# Mutating a nanobody against DNA polymerase III subunit chi

The target is DNA polymerase III subunit chi from Chlamydiota.

Target sequence: MKTPSNSSSRAASSFPLPNLLKSLSMSISDLPTRVIFFQVRDTKLKLQRLAEMTQTHFEKRDPFIIFVEDIKAQTFVDDLLWKLPETSFLPHTATDDTTKDLVAITKSKTNVNQARSAFNLCPTPLLLEGPLRLIYDFEDLTSPSKKELSSLRFDAYKQAHYLIEAVTA

Starting nanobody, numbered sequentially: QVQLVESGGGLVQPGGRLRLSCAASGFVFRLPLMQWYRQSPGTERELVAAILLSVGITDYGDSVKGRFTISRDNAKTTVYLEMNSLKPEDTATYYCSAFEIGKEYWGRGTQVTVSS

Structure prediction before any mutation:
Amino acid sequence: MKTPSNSSSRAASSFPLPNLLKSLSMSISDLPTRVIFFQVRDTKLKLQRLAEMTQTHFEKRDPFIIFVEDIKAQTFVDDLLWKLPETSFLPHTATDDTTKDLVAITKSKTNVNQARSAFNLCPTPLLLEGPLRLIYDFEDLTSPSKKELSSLRFDAYKQAHYLIEAVTA
Amino acid sequence: QVQLVESGGGLVQPGGRLRLSCAASGFVFRLPLMQWYRQSPGTERELVAAILLSVGITDYGDSVKGRFTISRDNAKTTVYLEMNSLKPEDTATYYCSAFEIGKEYWGRGTQVTVSS
């Protein structure tokens, strides 16, 4: 904001007009990240939501990334997505390295396929700066510890000014 | 097609133990999530325990954590619920459930009664 080349905002040194103009010039890609927060009381609903959202983004040719905590979670999700019903086709890659594949599963906290949409299966919030515009997460009521962690993720997204949409069914 | 049959229920004293079994036929160890639920008359069905069969990751409801253990046999046919330190409030019909994307399966249930 202090660059001399921004002449109209430089003349107004006593107020935040340059910051306001920058805010008004934001592209649609600079809008706040959306978080869709699925309430689940049952692990089967978690798996249904994961498969449904991943399939939806794949069918739109929209790069999609699934963040997992560890190798066991990565292996499970990889296996789950290969065993969808016969009428479904969902190619994907479990990797911590850069890939061009439309669907990636990673334990690396890195956006390995430059996705704009993600599913967070980690206990910690997904607060990566950059291209993510849409995050699916859980209000996980399957145990008290998961409920507490979900509340912490919710609060972190709220403090980061993400737009949270709660889904209860 | 997957079919689930629960067994091992019965009457037990408080502080006792039981082991429930869920005998499955079909694709038990390909993908499914297997779960135990319970229900007492006049209450909603409650999730008790879950196991992700391919990786052995388990989870438990609040009221049973530390007392119950879900496990699977390596012969690919049976899932267990080992119940220790049983309390009168554990009295319920216990149901086994299996899940694959697009379909879920339920057993008929087995009764567990904890009373002195």

Every structure and binding effect described here is predicted by computer, not measured.

## Step 1: Leu52Gln

Q: With the starting nanobody as the template, what does Leu52Gln do in CDR2?

A: Predicted affinity decreases. Both side chains meet target Phe76, but a polar amide probably suits that ring less than leucine does. Elsewhere, binder Leu33 loses target Leu47, and binder Tyr37 loses its hydrogen bond to target Asp42. The template stays.

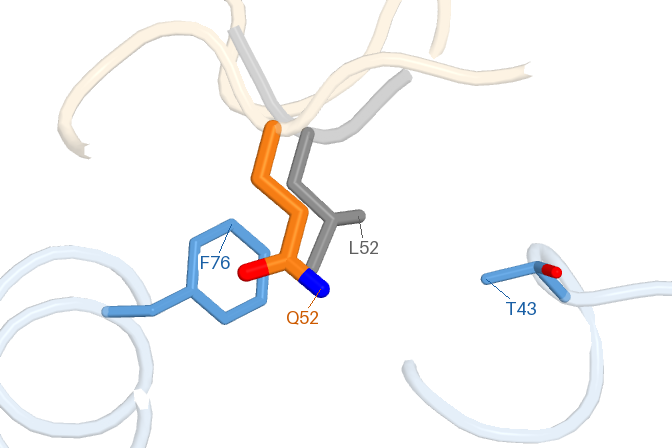
Leu52Gln near target Thr43 and Phe76, with the old side chain gray, the new one orange and target residues blue. Each close-up shows one of several predicted models, with close polar atoms joined by dashes; the text counts only contacts that most of the models share.

## Step 2: Val55Met and Glu104Leu

Q: How does the template take Val55Met in CDR2 with Glu104Leu in CDR3?

A: Computed binding goes down sharply, leaving no reliable complex. Val55 rests against target Thr75 and Phe76, while Glu104 forms a salt bridge with target Lys44. Methionine may be too long and leucine cannot pair with a charge, so either could be responsible. Neither is kept.

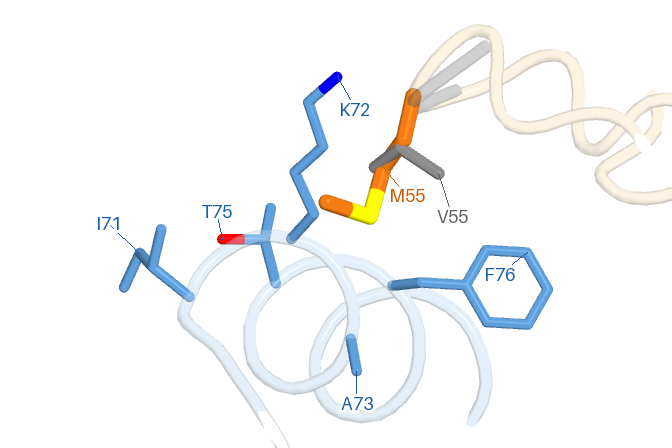
Val55Met, overlaid on the template's pose, near target Lys72, Thr75 and Phe76.

## Step 3: Phe99Gln

Q: What follows from Phe99Gln in CDR3?

A: It is predicted to be severely damaging and is dropped. The ring lies against target Lys44, Leu47 and Gln48, and with glutamine no convincing pose emerges. A broad nonpolar face seems to matter here, since even lysine and glutamine have hydrocarbon stems to cover.

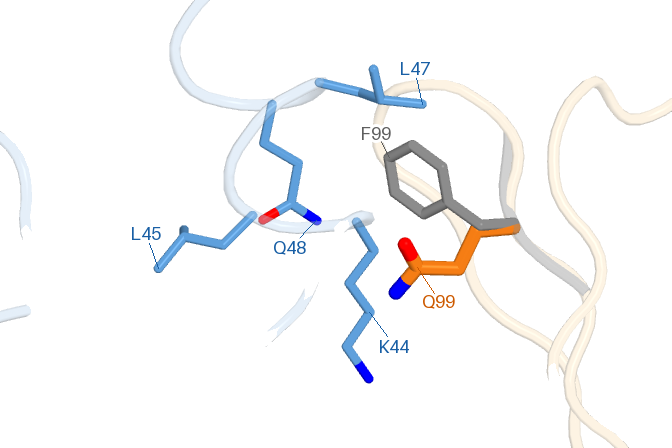
Phe99Gln, overlaid on the template's pose, beside target Lys44, Leu47 and Gln48.

## Step 4: Leu31Asp and Ile57Trp

Q: What about Leu31Asp in CDR1 with Ile57Trp in CDR2?

A: The pair comes out far behind in the prediction, with its placement uncertain. Binder Leu31 has no steady target contact, whereas Ile57 leans on target Lys72. Tryptophan might crowd that lysine, or the new charge might disturb CDR1. The template is unchanged.

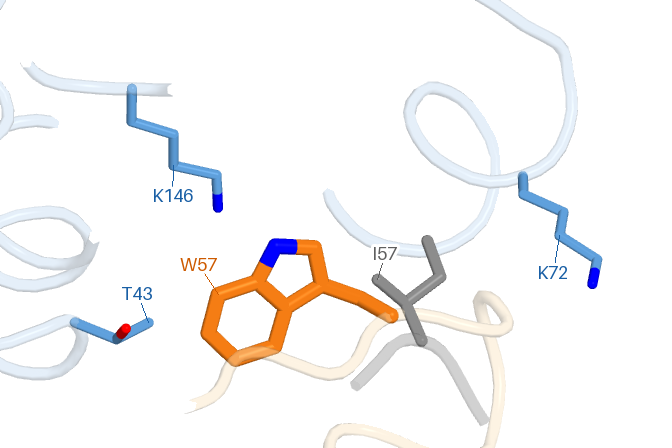
Ile57Trp, overlaid on the template's pose, with target Thr43, Lys72 and Lys146.

## Step 5: Val55Thr and Ile101Val

Q: How do Val55Thr in CDR2 and Ile101Val in CDR3 fare?

A: They are expected to reduce affinity greatly and are discarded. Ile101 sits in a nonpolar patch of target Leu47, Ala51, Leu80, Leu84 and Pro85, which valine may underfill. Threonine would bring a hydroxyl near target Phe76. No dependable pose remains, and the two effects cannot be separated.

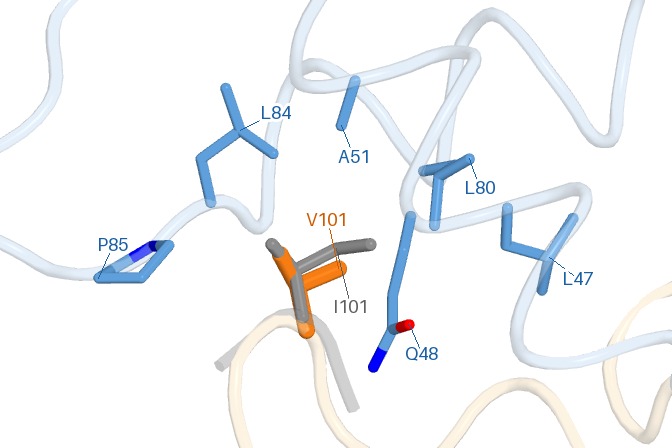
Ile101Val, overlaid on the template's pose, among target Leu47, Ala51, Leu80, Leu84 and Pro85.

## Step 6: Pro32Leu and Leu33Met

Q: What happens when CDR1 receives Pro32Leu and Leu33Met?

A: Predicted affinity decreases steeply, and the binder has no well-defined position. Pro32 makes no lasting target contact, while Leu33 touches target Thr43, Lys44 and Leu47. Both mutations could add flexibility, one to the backbone and one to the side chain. The pair is set aside.

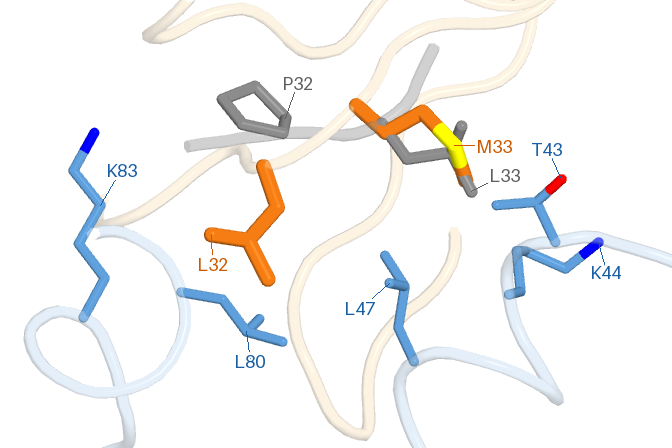
Pro32Leu and Leu33Met with target Thr43, Lys44, Leu47, Leu80 and Lys83.

## Step 7: Leu33Tyr and Ile101Leu

Q: How does the template respond to Leu33Tyr in CDR1 and Ile101Leu in CDR3?

A: Computed binding goes down heavily, without a credible complex. Both original side chains touch target Leu47. Tyrosine adds bulk and leucine moves a branch point, so either might spoil the fit there. Neither carries forward.

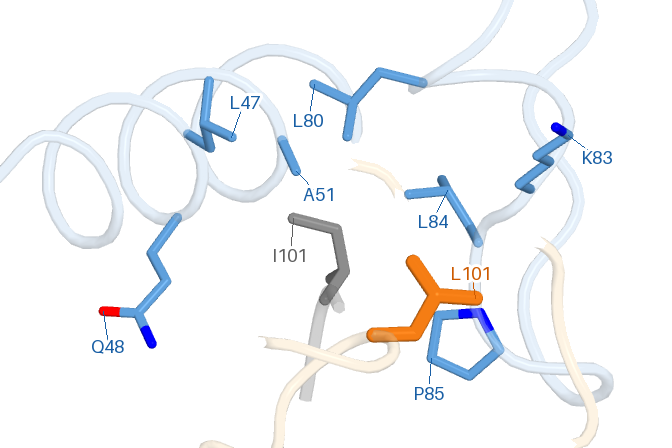
Ile101Leu, overlaid on the template's pose, among target Leu47, Ala51, Leu80, Leu84 and Pro85.

## Step 8: Ser54Ala and Asp59Asn

Q: What do Ser54Ala and Asp59Asn do in CDR2?

A: Together they are predicted to be very damaging, and the pose becomes unreliable. Ser54 grazes target Phe76 and Asp79, and Asp59 forms a salt bridge with target Lys146. Losing either the hydroxyl or the charge could explain the result. The template stands.

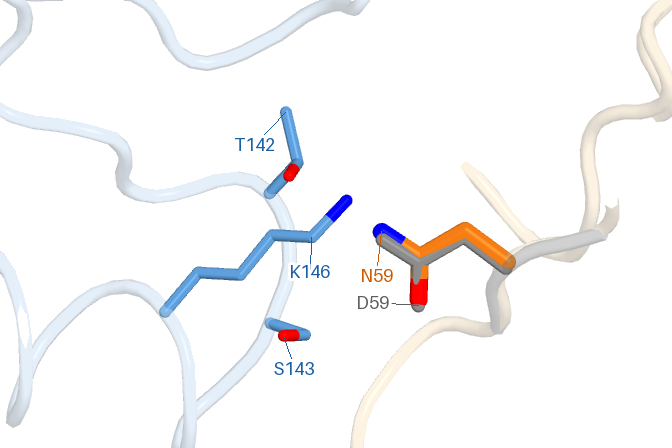
Asp59Asn, overlaid on the template's pose, near target Thr142, Ser143 and Lys146.

## Step 9: Val55Phe

Q: What does Val55Phe do on its own?

A: It comes out well behind in the prediction and is dropped. Valine fits against target Thr75 and Phe76, but phenylalanine yields no trustworthy pose. The spot probably prefers a compact nonpolar group, a reading consistent with the methionine and threonine variants.

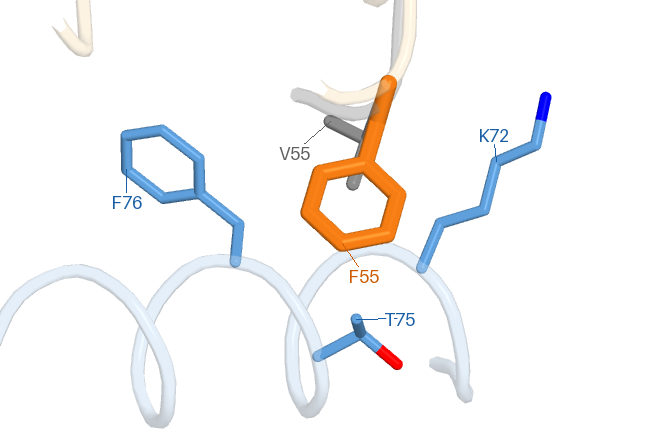
Val55Phe, overlaid on the template's pose, beside target Lys72, Thr75 and Phe76.

## Step 10: Val28Thr and Ile57Thr

Q: Where do Val28Thr in CDR1 and Ile57Thr in CDR2 leave the design?

A: Predicted affinity decreases, so the template remains. Neither residue at position 28 holds a target contact. Ile57 rests on target Lys72, which the shorter threonine only brushes, though this step cannot assign the loss to one mutation.

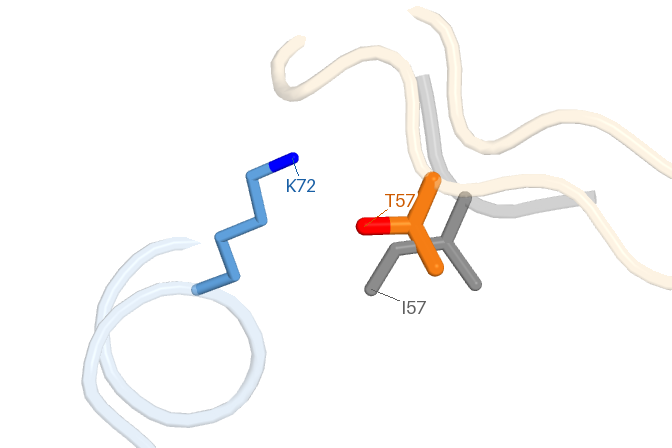
Ile57Thr beside target Lys72.

## Step 11: Phe29Ser

Q: What is the effect of Phe29Ser in CDR1?

A: It is expected to enhance affinity and becomes the new template. Phe29 has no steady target contact, and serine merely skims target Lys83, while binder Phe99 loses target Gln48. These contacts do not explain the gain.

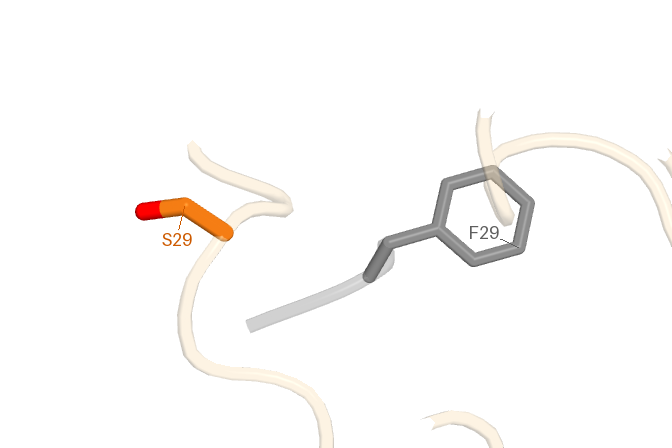
Phe29Ser, with the previous binder overlaid on the new pose and no target residue close enough to draw.

## Step 12: Pro32Leu and Lys103Gly

Q: On the Ser29 template, what comes of Pro32Leu in CDR1 with Lys103Gly in CDR3?

A: The pair is predicted to be advantageous, and both join the template. Pro32 by now touches target Phe76 and Leu80, and leucine keeps both while reaching Lys83. Position 103 has no steady contact either way. Binder Ser54 settles against target Asp79, while Leu33 loses target Lys44 and Leu47, and binder Gln35 loses its hydrogen bond to target Asp42.

Wider nonpolar coverage may help, but so may glycine's flexibility. Leu32 also appears in step 6, so its value may depend on the accompanying residues.

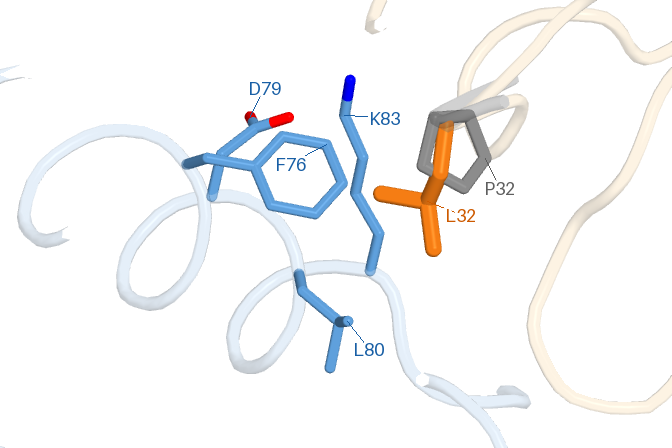
Pro32Leu with target Phe76, Asp79, Leu80 and Lys83.

## Step 13: Ile57Thr

Q: What does Ile57Thr do alone on this template?

A: It is predicted to be tolerated, with little change, and is not adopted. Contact with target Lys72 again fades to a light touch, so it seems to contribute little here. The loss in step 10 may reflect Val28Thr or the earlier template.

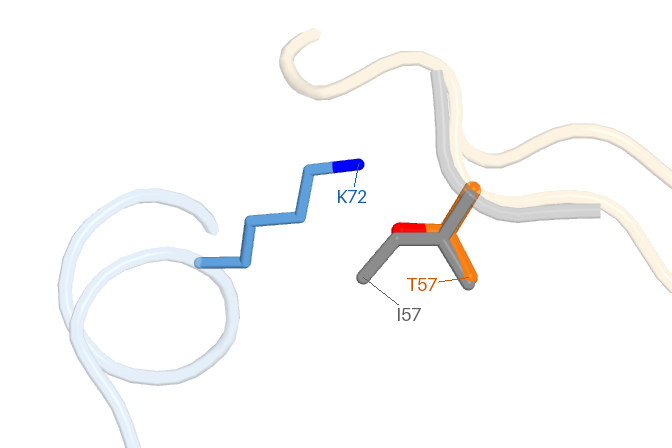
Ile57Thr next to target Lys72.

## Step 14: Glu104Tyr

Q: How does Glu104Tyr fare in CDR3?

A: Computed binding goes down drastically, so glutamate stays. The salt bridge to target Lys44 disappears, and the nanobody docks differently, with tyrosine against target Phe15, Leu31 and Arg34. As step 2 also suggests, the negative charge probably helps anchor the pose.

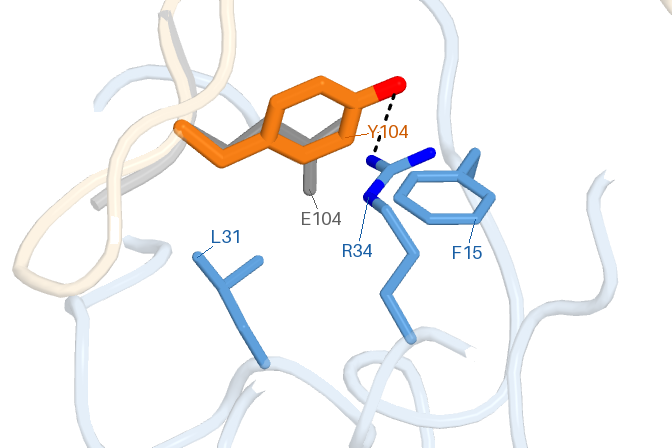
Glu104Tyr, with the previous binder overlaid on the new pose, near target Phe15, Leu31 and Arg34.

## Step 15: Ser29Phe

Q: What happens when Ser29Phe restores the original CDR1 residue?

A: Predicted affinity is about level, and the template keeps serine. Its faint touch on target Lys83 gives way to a hydrogen bond from the Phe29 backbone, which needs no particular side chain. Serine's earlier advantage apparently depends on context.

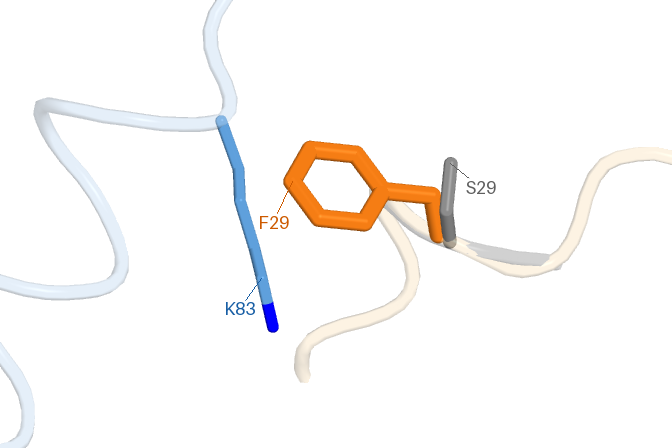
Ser29Phe near target Lys83.

## Step 16: Leu33Ser

Q: What results from Leu33Ser in CDR1?

A: It is expected to reduce affinity greatly and is not kept. Leucine touches only target Thr43 in this template, yet with serine that contact vanishes and the pose changes. Leucine's size and shape may support the surrounding interface, which would also fit the methionine and tyrosine variants.

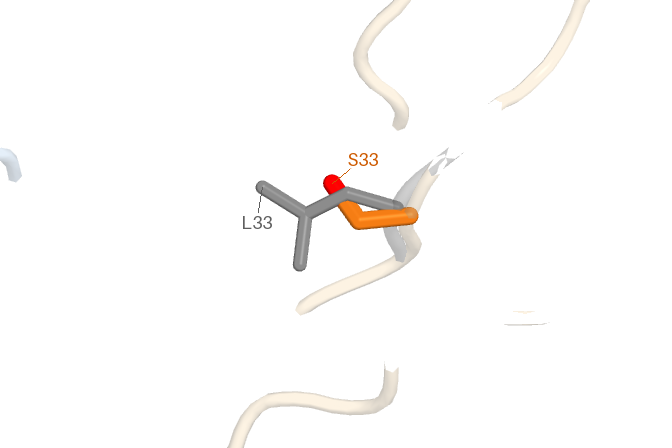
Leu33Ser, with the previous binder overlaid on the new pose and no target residue close enough to draw.

## The final design

The best design comes from step 12 and carries Phe29Ser, Pro32Leu and Lys103Gly. It comes out far ahead of the start in the prediction, with a confidently modelled interface.

Final sequence: QVQLVESGGGLVQPGGRLRLSCAASGFVSRLLLMQWYRQSPGTERELVAAILLSVGITDYGDSVKGRFTISRDNAKTTVYLEMNSLKPEDTATYYCSAFEIGGEYWGRGTQVTVSS

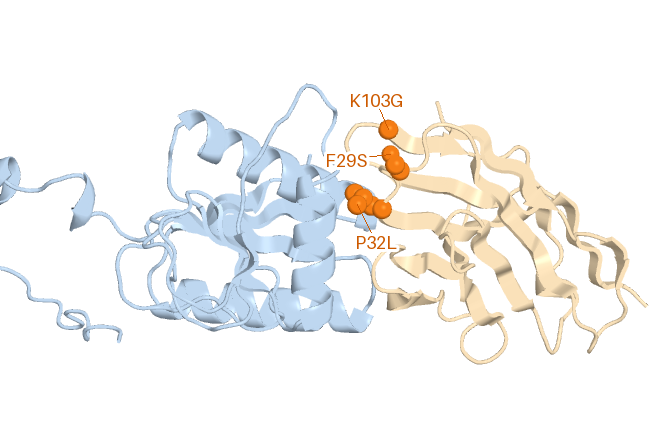
The final complex, with the target pale blue, the binder pale orange and the mutated side chains as orange spheres.

## What this target wants

The predictions favor a close-fitting nonpolar core. Binder Phe99 lays an aromatic face over target Lys44, Leu47 and Gln48, and Ile101 fills the patch around target Leu80 and Leu84. Binder Leu32, Leu52 and the compact Val55 surround target Phe76, while Leu33 meets target Thr43.

Around that core, they favor a negative charge at binder position 104 for target Lys44. The final model also has hydrogen bonds from binder Gln35 to target Lys44, Ser54 to target Asp79, and the Gly102 backbone to target Gln48, none tested alone.

Binder positions 29 and 57 allow some variation in the final template. The predictions argue against polar replacements at 33, 52 and 99, a large ring at 55, and an uncharged residue at 104.